# A helical minibinder at the N-terminal surface of a TPM domain protein

Near the N terminus of a TPM domain-containing protein from Oxalobacteraceae, a phenylalanine projects from a short helix into a largely nonpolar surface. That protein was the target of a 67-residue minibinder, whose sequence was varied one swap at a time. All structures and binding effects described here were computed, and however reasonable they look, none was measured.

Target sequence: MDIRRFLRHLFTTRAAVRRHFPPASLQAIEAAIAESERGHRGEIRFVIEPALDPGQLMEGMAPRERALEVFSELRVWDTEENSGVLVYVLFADHAIEIVADRGIHAAAGQPAWKRIAADMETAFAAGDYGAGALRGIAAVTAELRRHLPPGGGGVDELPDEVTLL

Starting binder sequence: VDERSRERVKRLLAELKRLFKDENDPKYRNIAKHFLIAFEKSKSEEDLRIIIESLEQFIKRLRRERA

Predicted complex (target, then binder):
Amino acid sequence: MDIRRFLRHLFTTRAAVRRHFPPASLQAIEAAIAESERGHRGEIRFVIEPALDPGQLMEGMAPRERALEVFSELRVWDTEENSGVLVYVLFADHAIEIVADRGIHAAAGQPAWKRIAADMETAFAAGDYGAGALRGIAAVTAELRRHLPPGGGGVDELPDEVTLL
Amino acid sequence: VDERSRERVKRLLAELKRLFKDENDPKYRNIAKHFLIAFEKSKSEEDLRIIIESLEQFIKRLRRERA
């Protein structure tokens, strides 16, 4: 067990997240997601989790493993075109994971998502949480627009709200 | 090998307990649980040093808030 990581998660609170993502920042992120969906057939879900619980930490849960659980728990896969994209932030680890469903074109595969996540992590490490999140959404949007251009009869299948777990 | 460090952790945990008025306070119970797990799982002097630093920092913050 990584003791430093374990104790960091203990002291990372919902209040700490709210300090770095104040209401105005959350509203900007939600607006960016809503605006993004006008330009593509993909669906974006944005989730911030402050910290893992002790059981998850004792098992050595990696941010990616947790992101896959959240993807399933929030039913991000539940879109007609398999076009859901989860942007998952594990705040205590400054870790970003982007999980895209199988309907996303191969050219927007793992390397593109990893690059976007790495850029967001760099911004978060510099203290630019709101700006980094907005740039990340813009980058995800650009990938979705290239591979899932708009079609007729689009229905918003996933919530645009940022979920704070 | 690390008996002095273990004893220091125990003293810091006792100080933490003293700073809370009620042992059933959910904040105290959660914090104490985490530090006890970390202490039980510690395997090295480095692990104990991290625990000590965290306890000292948190206790210092609590004393400042009560002043």

The phenylalanine was the target's F6. With M1, I3, L7, L10 and F11, and with P54 and M58 from a later helix, it formed a hydrophobic face bordered by the charged R4. The starting binder covered this face with its second helix (H34, F35, I37, A38 and K41) and its third (chiefly E46, D47, I50, I51 and F58). In each round, a swap in the binder was compared with the baseline, the highest-ranking design up to that point.

## The surface around the target's I3 and L7

Round 1 introduced I50F in the binder's third helix, where the isoleucine had rested against the target's I3 and R4. The variant ranked far lower than the baseline. It could not be placed on the target with confidence, so its contacts were unknown. Phenylalanine is also hydrophobic, but it is longer and flatter than isoleucine, and the ring may have been too bulky for this space.

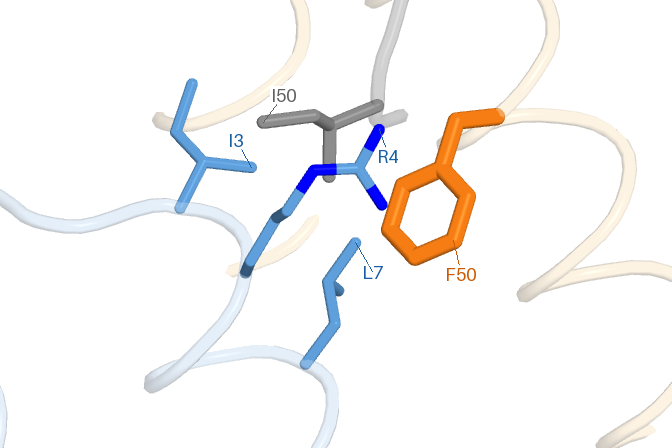
The I50F swap beside the target's I3, R4 and L7, with the old side chain in gray, the new one in orange and target residues in blue. Each close-up shows one of several predicted models, with close polar atoms joined by dashes; some don't hold up in repeat predictions, and the text doesn't count them.

In round 2, S54D replaced a binder serine that had only grazed the target's L7. This swap was predicted to be strongly deleterious, and no reliable binding arrangement emerged. A small, neutral serine can sit beside a leucine at little cost, whereas aspartate would probably have had to shed water there with no partner to offset its charge.

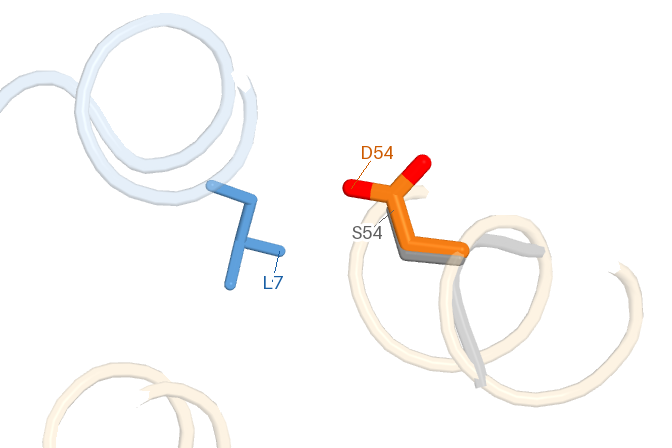
S54D near the target's L7, with the variant superimposed on the baseline's pose.

Round 3 turned to the second helix with A38E, at an alanine whose methyl group lay against the target's I3 and F6. A large destabilization of the complex was predicted. Again the binder's placement was uncertain. Alanine lets a helix approach its partner closely, and glutamate likely brought both excess length and an unpaired charge to this nonpolar spot. After these rounds, the starting design remained the baseline.

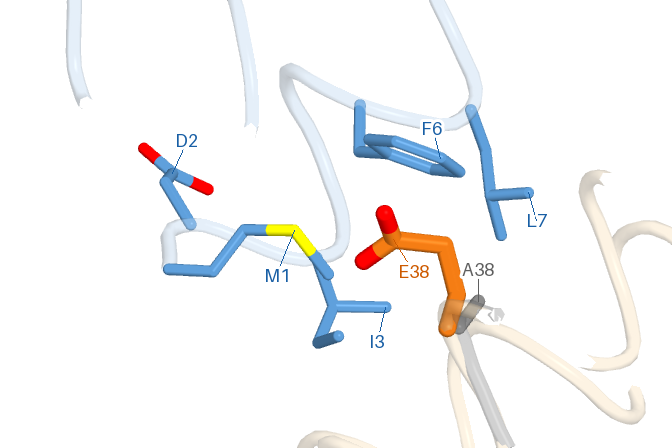
A38E among the target's M1, D2, I3, F6 and L7, with the variant overlaid on the baseline's pose.

## The rim at the target's F11, R4 and M1

The swap in round 4 was F58H, at a binder phenylalanine that met the target's F11. It was predicted to be neutral, and the baseline was retained. Histidine still lay against F11, which suggested that a smaller, more polar ring could serve about as well at this edge of the interface.

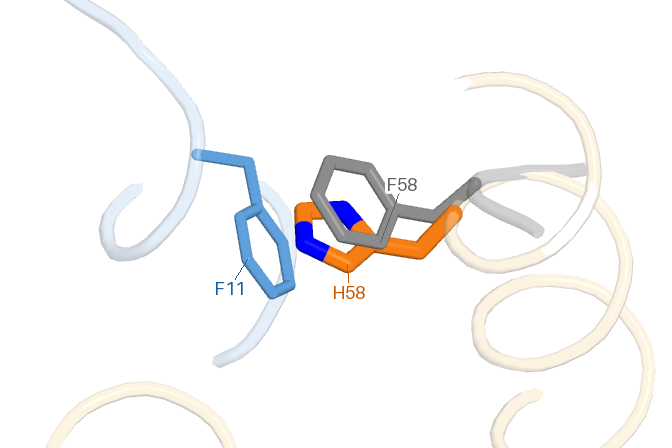
F58H next to the target's F11.

Round 5 reversed a charge with R49E. The binder's arginine had sat close to the target's R4, placing like charges side by side. The swap was expected to hurt binding and was not kept. The variant had no dependable pose, and the original contacts did not explain the result, since a negative charge might have been thought to attract R4. The arginine may have mattered within the binder, whose third helix had several acidic residues nearby.

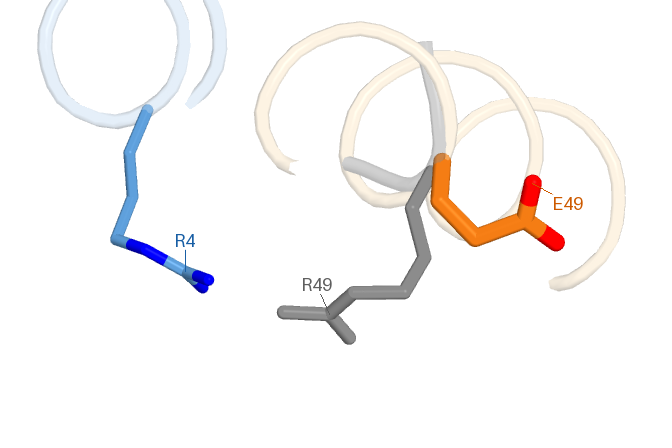
R49E and the target's R4, with the variant aligned to the baseline's pose.

In round 6, K41H altered the second-helix lysine that touched the target's M1. This variant ranked higher and became the baseline. Histidine kept the same partner, so any advantage presumably lay in the character of the contact. A compact, mostly uncharged ring may have suited methionine better than a flexible chain ending in a positive charge.

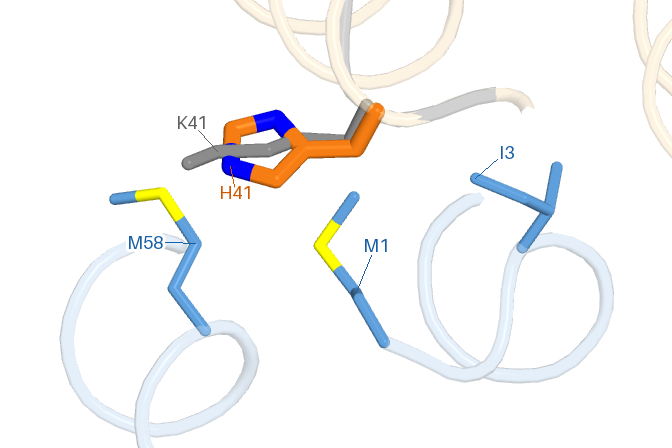
K41H with the target's M1, I3 and M58.

## The second helix over the target's F6 and L10

Round 7 applied I37V to the design carrying H41, in which the binder's I37 touched the target's M1, F6 and M58. The swap was predicted to destabilize the complex and was set aside. Valine remained against F6 and M58 but no longer reached M1. It has the branching of isoleucine with one carbon fewer, and so probably filled the space less completely.

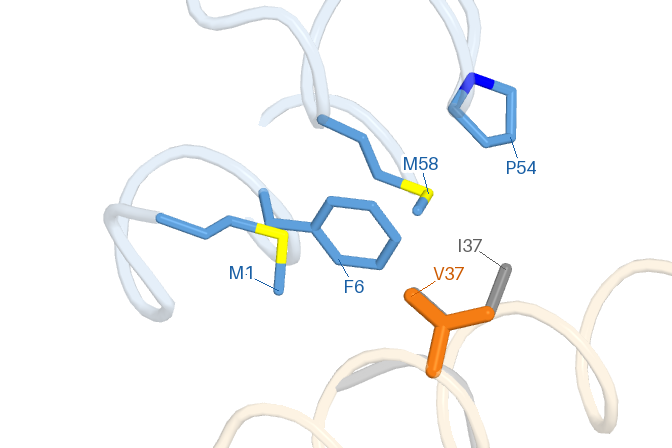
I37V facing the target's M1, F6, P54 and M58.

Round 8 made the swap H34W, where the binder's histidine had contacted the target's F6, L10 and P54. Tryptophan was predicted to be beneficial, and it joined H41 in the baseline. It preserved those contacts and extended to the target's H9 and L57, while the neighboring binder residue F35 gained a contact with L10. The broad indole ring appeared to bridge the two target helices, covering nonpolar surface that histidine had been too small to reach.

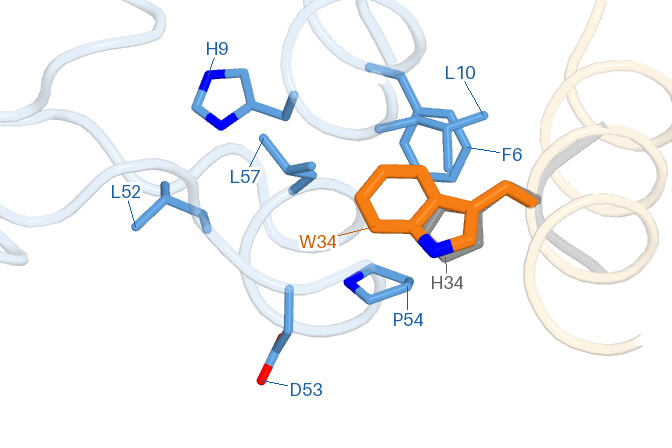
H34W with the target's F6, H9, L10, L52, D53, P54 and L57.

Round 9 tested F35L at that neighboring phenylalanine, which now lay across the target's L7, L10 and F11. The variant ranked lower, leaving the baseline unchanged. Leucine retained only F11, and the binder shifted on the target. Its I31 came against L10 and F11, its W34 exchanged H9 and L57 for M58, and its I37 lost F6. The phenyl ring therefore seemed to help position the whole helix, a role that leucine filled less well despite being hydrophobic.

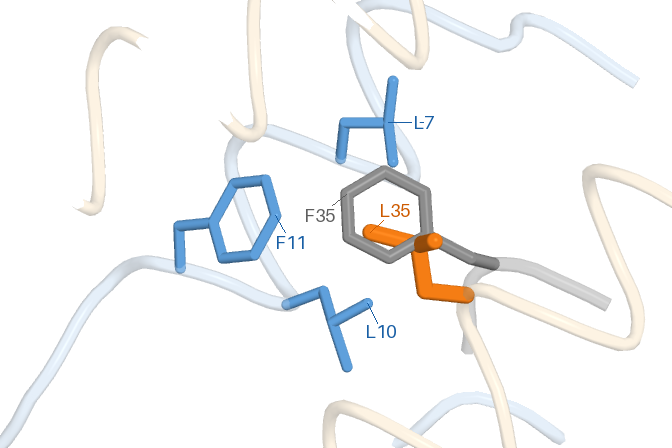
F35L against the target's L7, L10 and F11.

## The target's R4 and the patch between its helices

In round 10, E46W replaced the binder glutamate that formed a salt bridge with the target's R4. The change was predicted to be deleterious and was discarded. Tryptophan made no persistent contact with the target, and the binder's R49 was no longer close to R4. The lost salt bridge was one possible cause, but this swap could not separate it from the cost of putting a large hydrophobic ring where it found no partner.

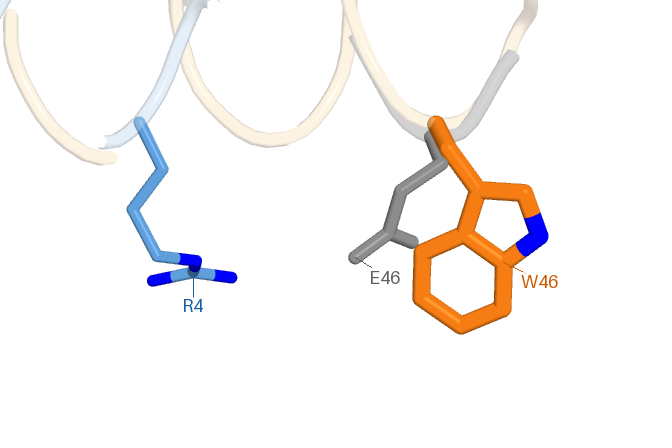
E46W beside the target's R4.

Round 11 returned to the second helix with W34Y, removing the tryptophan that spanned the target's F6, H9, L10, P54 and L57. Tyrosine was expected to hurt binding considerably, so W34 stayed. The new ring touched F6, L10 and P54, as the original histidine had, but missed H9 and L57. Aromatic character alone was apparently insufficient, and the width of the fused indole rings was the likelier source of tryptophan's advantage.

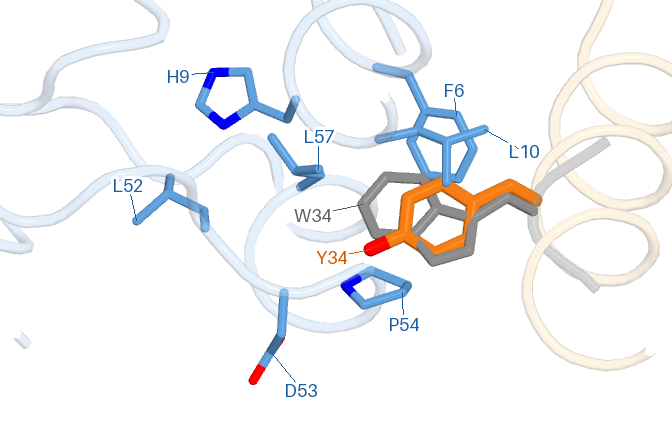
W34Y with the target's F6, H9, L10, L52, D53, P54 and L57.

Round 12 repeated I37V, this time with W34 present and the binder's isoleucine touching the target's F6 and M58. Once more valine ranked lower and was not adopted. It kept both partners, so their identity did not account for the difference. Loss of the M1 contact could thus not be a general explanation for valine's effect, and looser packing by the shorter side chain fitted both rounds better.

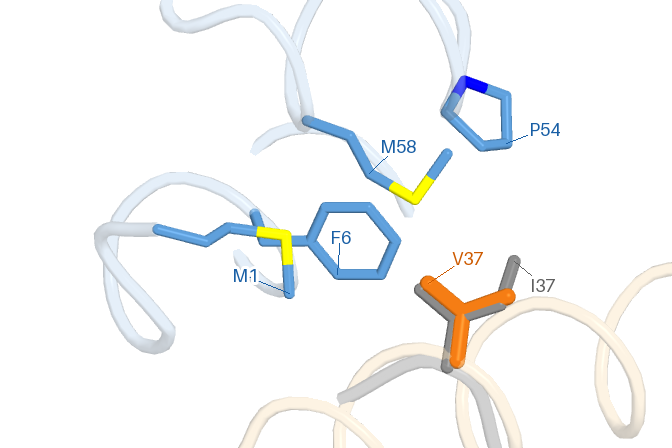
I37V in the design carrying W34, shown with the target's M1, F6, P54 and M58.

With W34I, round 13 put a branched aliphatic residue in place of the tryptophan lying over the target's F6, H9, L10, P54 and L57. The complex was predicted to be greatly destabilized, and the baseline stood. Isoleucine kept only L10 from that patch and touched F11 instead, while the binder's F35 lost its own contact with L10. Taken with the histidine and tyrosine results, this suggested that the position rewarded a broad, flat side chain more than hydrophobicity as such.

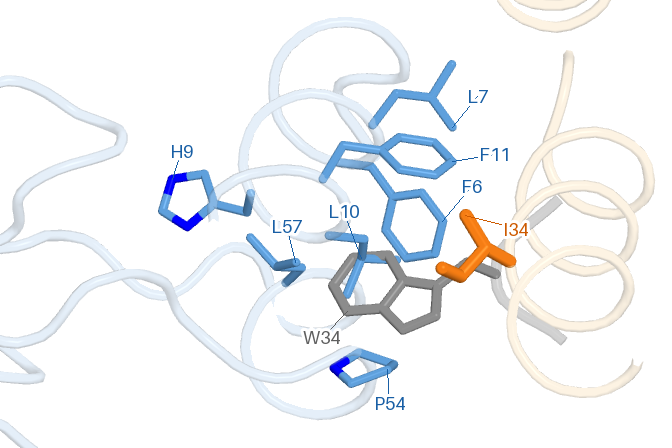
W34I among the target's F6, L7, H9, L10, F11, P54 and L57.

## The target's R4, I3 and M58

Round 14 introduced E46R at the binder glutamate paired with the target's R4. The variant ranked about level with the baseline, which kept its glutamate. The new arginine lay near R4, charge against like charge, while the binder's R49 no longer did. Because the salt bridge could be lost without an evident penalty, it probably contributed little, as is common for ion pairs exposed to water. The earlier result with tryptophan was then more plausibly due to the ring itself.

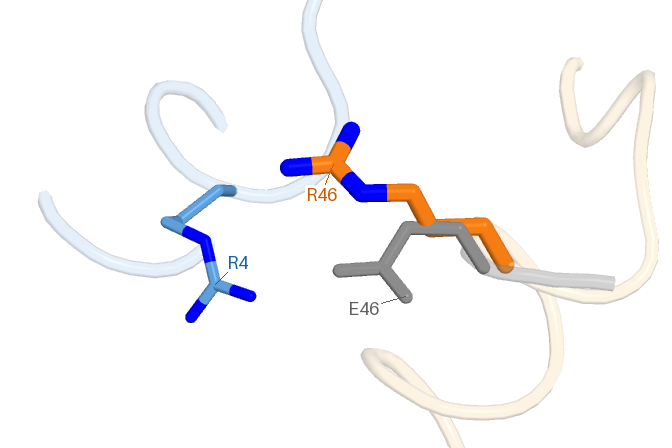
E46R near the target's R4.

Round 15 examined D47F, at a binder aspartate that rested on the target's I3. The variant ranked far lower and was dropped. It adopted a different pose, in which the new phenylalanine contacted the target's F11. Although a nonpolar residue might have seemed a natural partner for I3, the ring may not have fitted the original arrangement, or it may have favored a competing one.

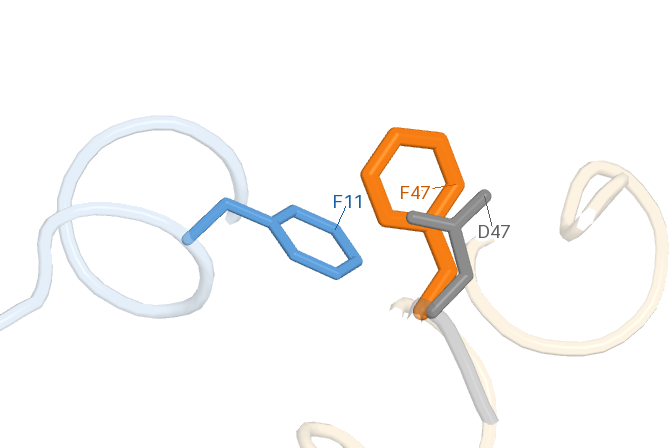
D47F and the target's F11, with the baseline binder superimposed on the new pose.

In round 16, I37N substituted an amide for the binder isoleucine that lay against the target's F6 and M58. This was predicted to be highly deleterious, and the isoleucine was retained. No trustworthy pose was obtained. Asparagine probably compounded the loss of nonpolar bulk seen with valine by placing a polar group against side chains that offered it poor hydrogen-bonding partners.

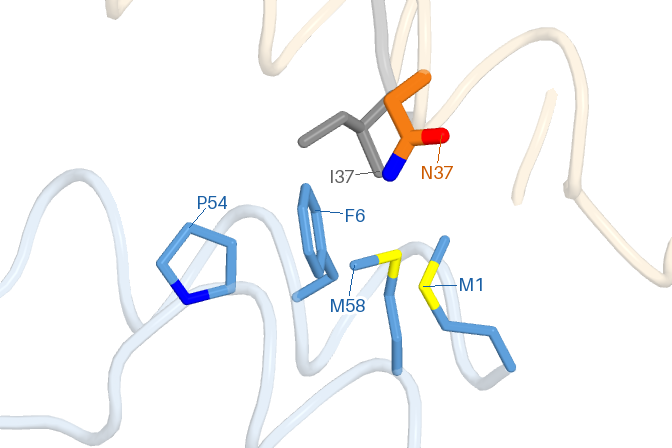
I37N with the target's M1, F6, P54 and M58, the variant overlaid on the baseline's pose.

## The resulting complex

The best design overall carried H34W + K41H. It ranked far higher than the starting binder, and its interface was predicted with confidence.

Final binder sequence: VDERSRERVKRLLAELKRLFKDENDPKYRNIAKWFLIAFEHSKSEEDLRIIIESLEQFIKRLRRERA

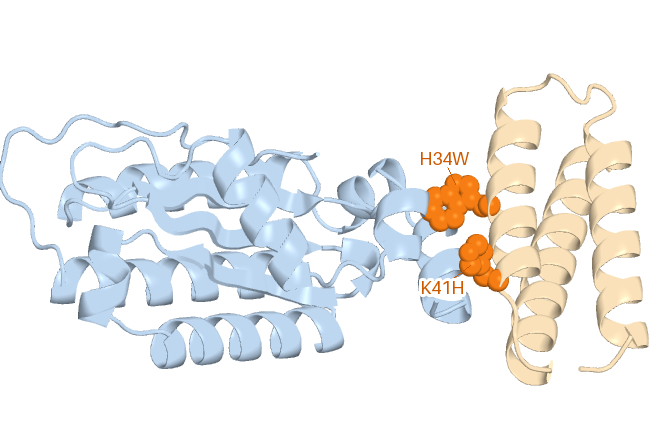
The whole final complex, with the target in pale blue, the binder in pale orange and the side chains changed by H34W + K41H as orange spheres.

## What the target asked of a binder

The predictions favored close hydrophobic packing, carried mainly by the binder's second helix. Position 34 was best served by tryptophan, which reached from the target's F6, H9 and L10 across to P54 and L57. Position 35 preferred phenylalanine to leucine over L7, L10 and F11, and position 37 preferred isoleucine to shorter or polar residues against F6 and M58. Alanine suited position 38 beside F6, and histidine was favored over lysine at position 41 beside M1.

On the binder's third helix, the predictions supported keeping I50 and D47 against the target's I3 and a small, neutral residue at position 54 near L7. The binder's I51 also touched I3 but was never varied. The rim was more permissive, with phenylalanine or histidine serving at position 58 and glutamate or arginine at position 46. The changes to avoid, by these predictions, were acidic residues at binder positions 38 and 54, large rings at 46, 47 and 50, and a charge reversal at 49, however attractive the target's nearby R4 made it appear.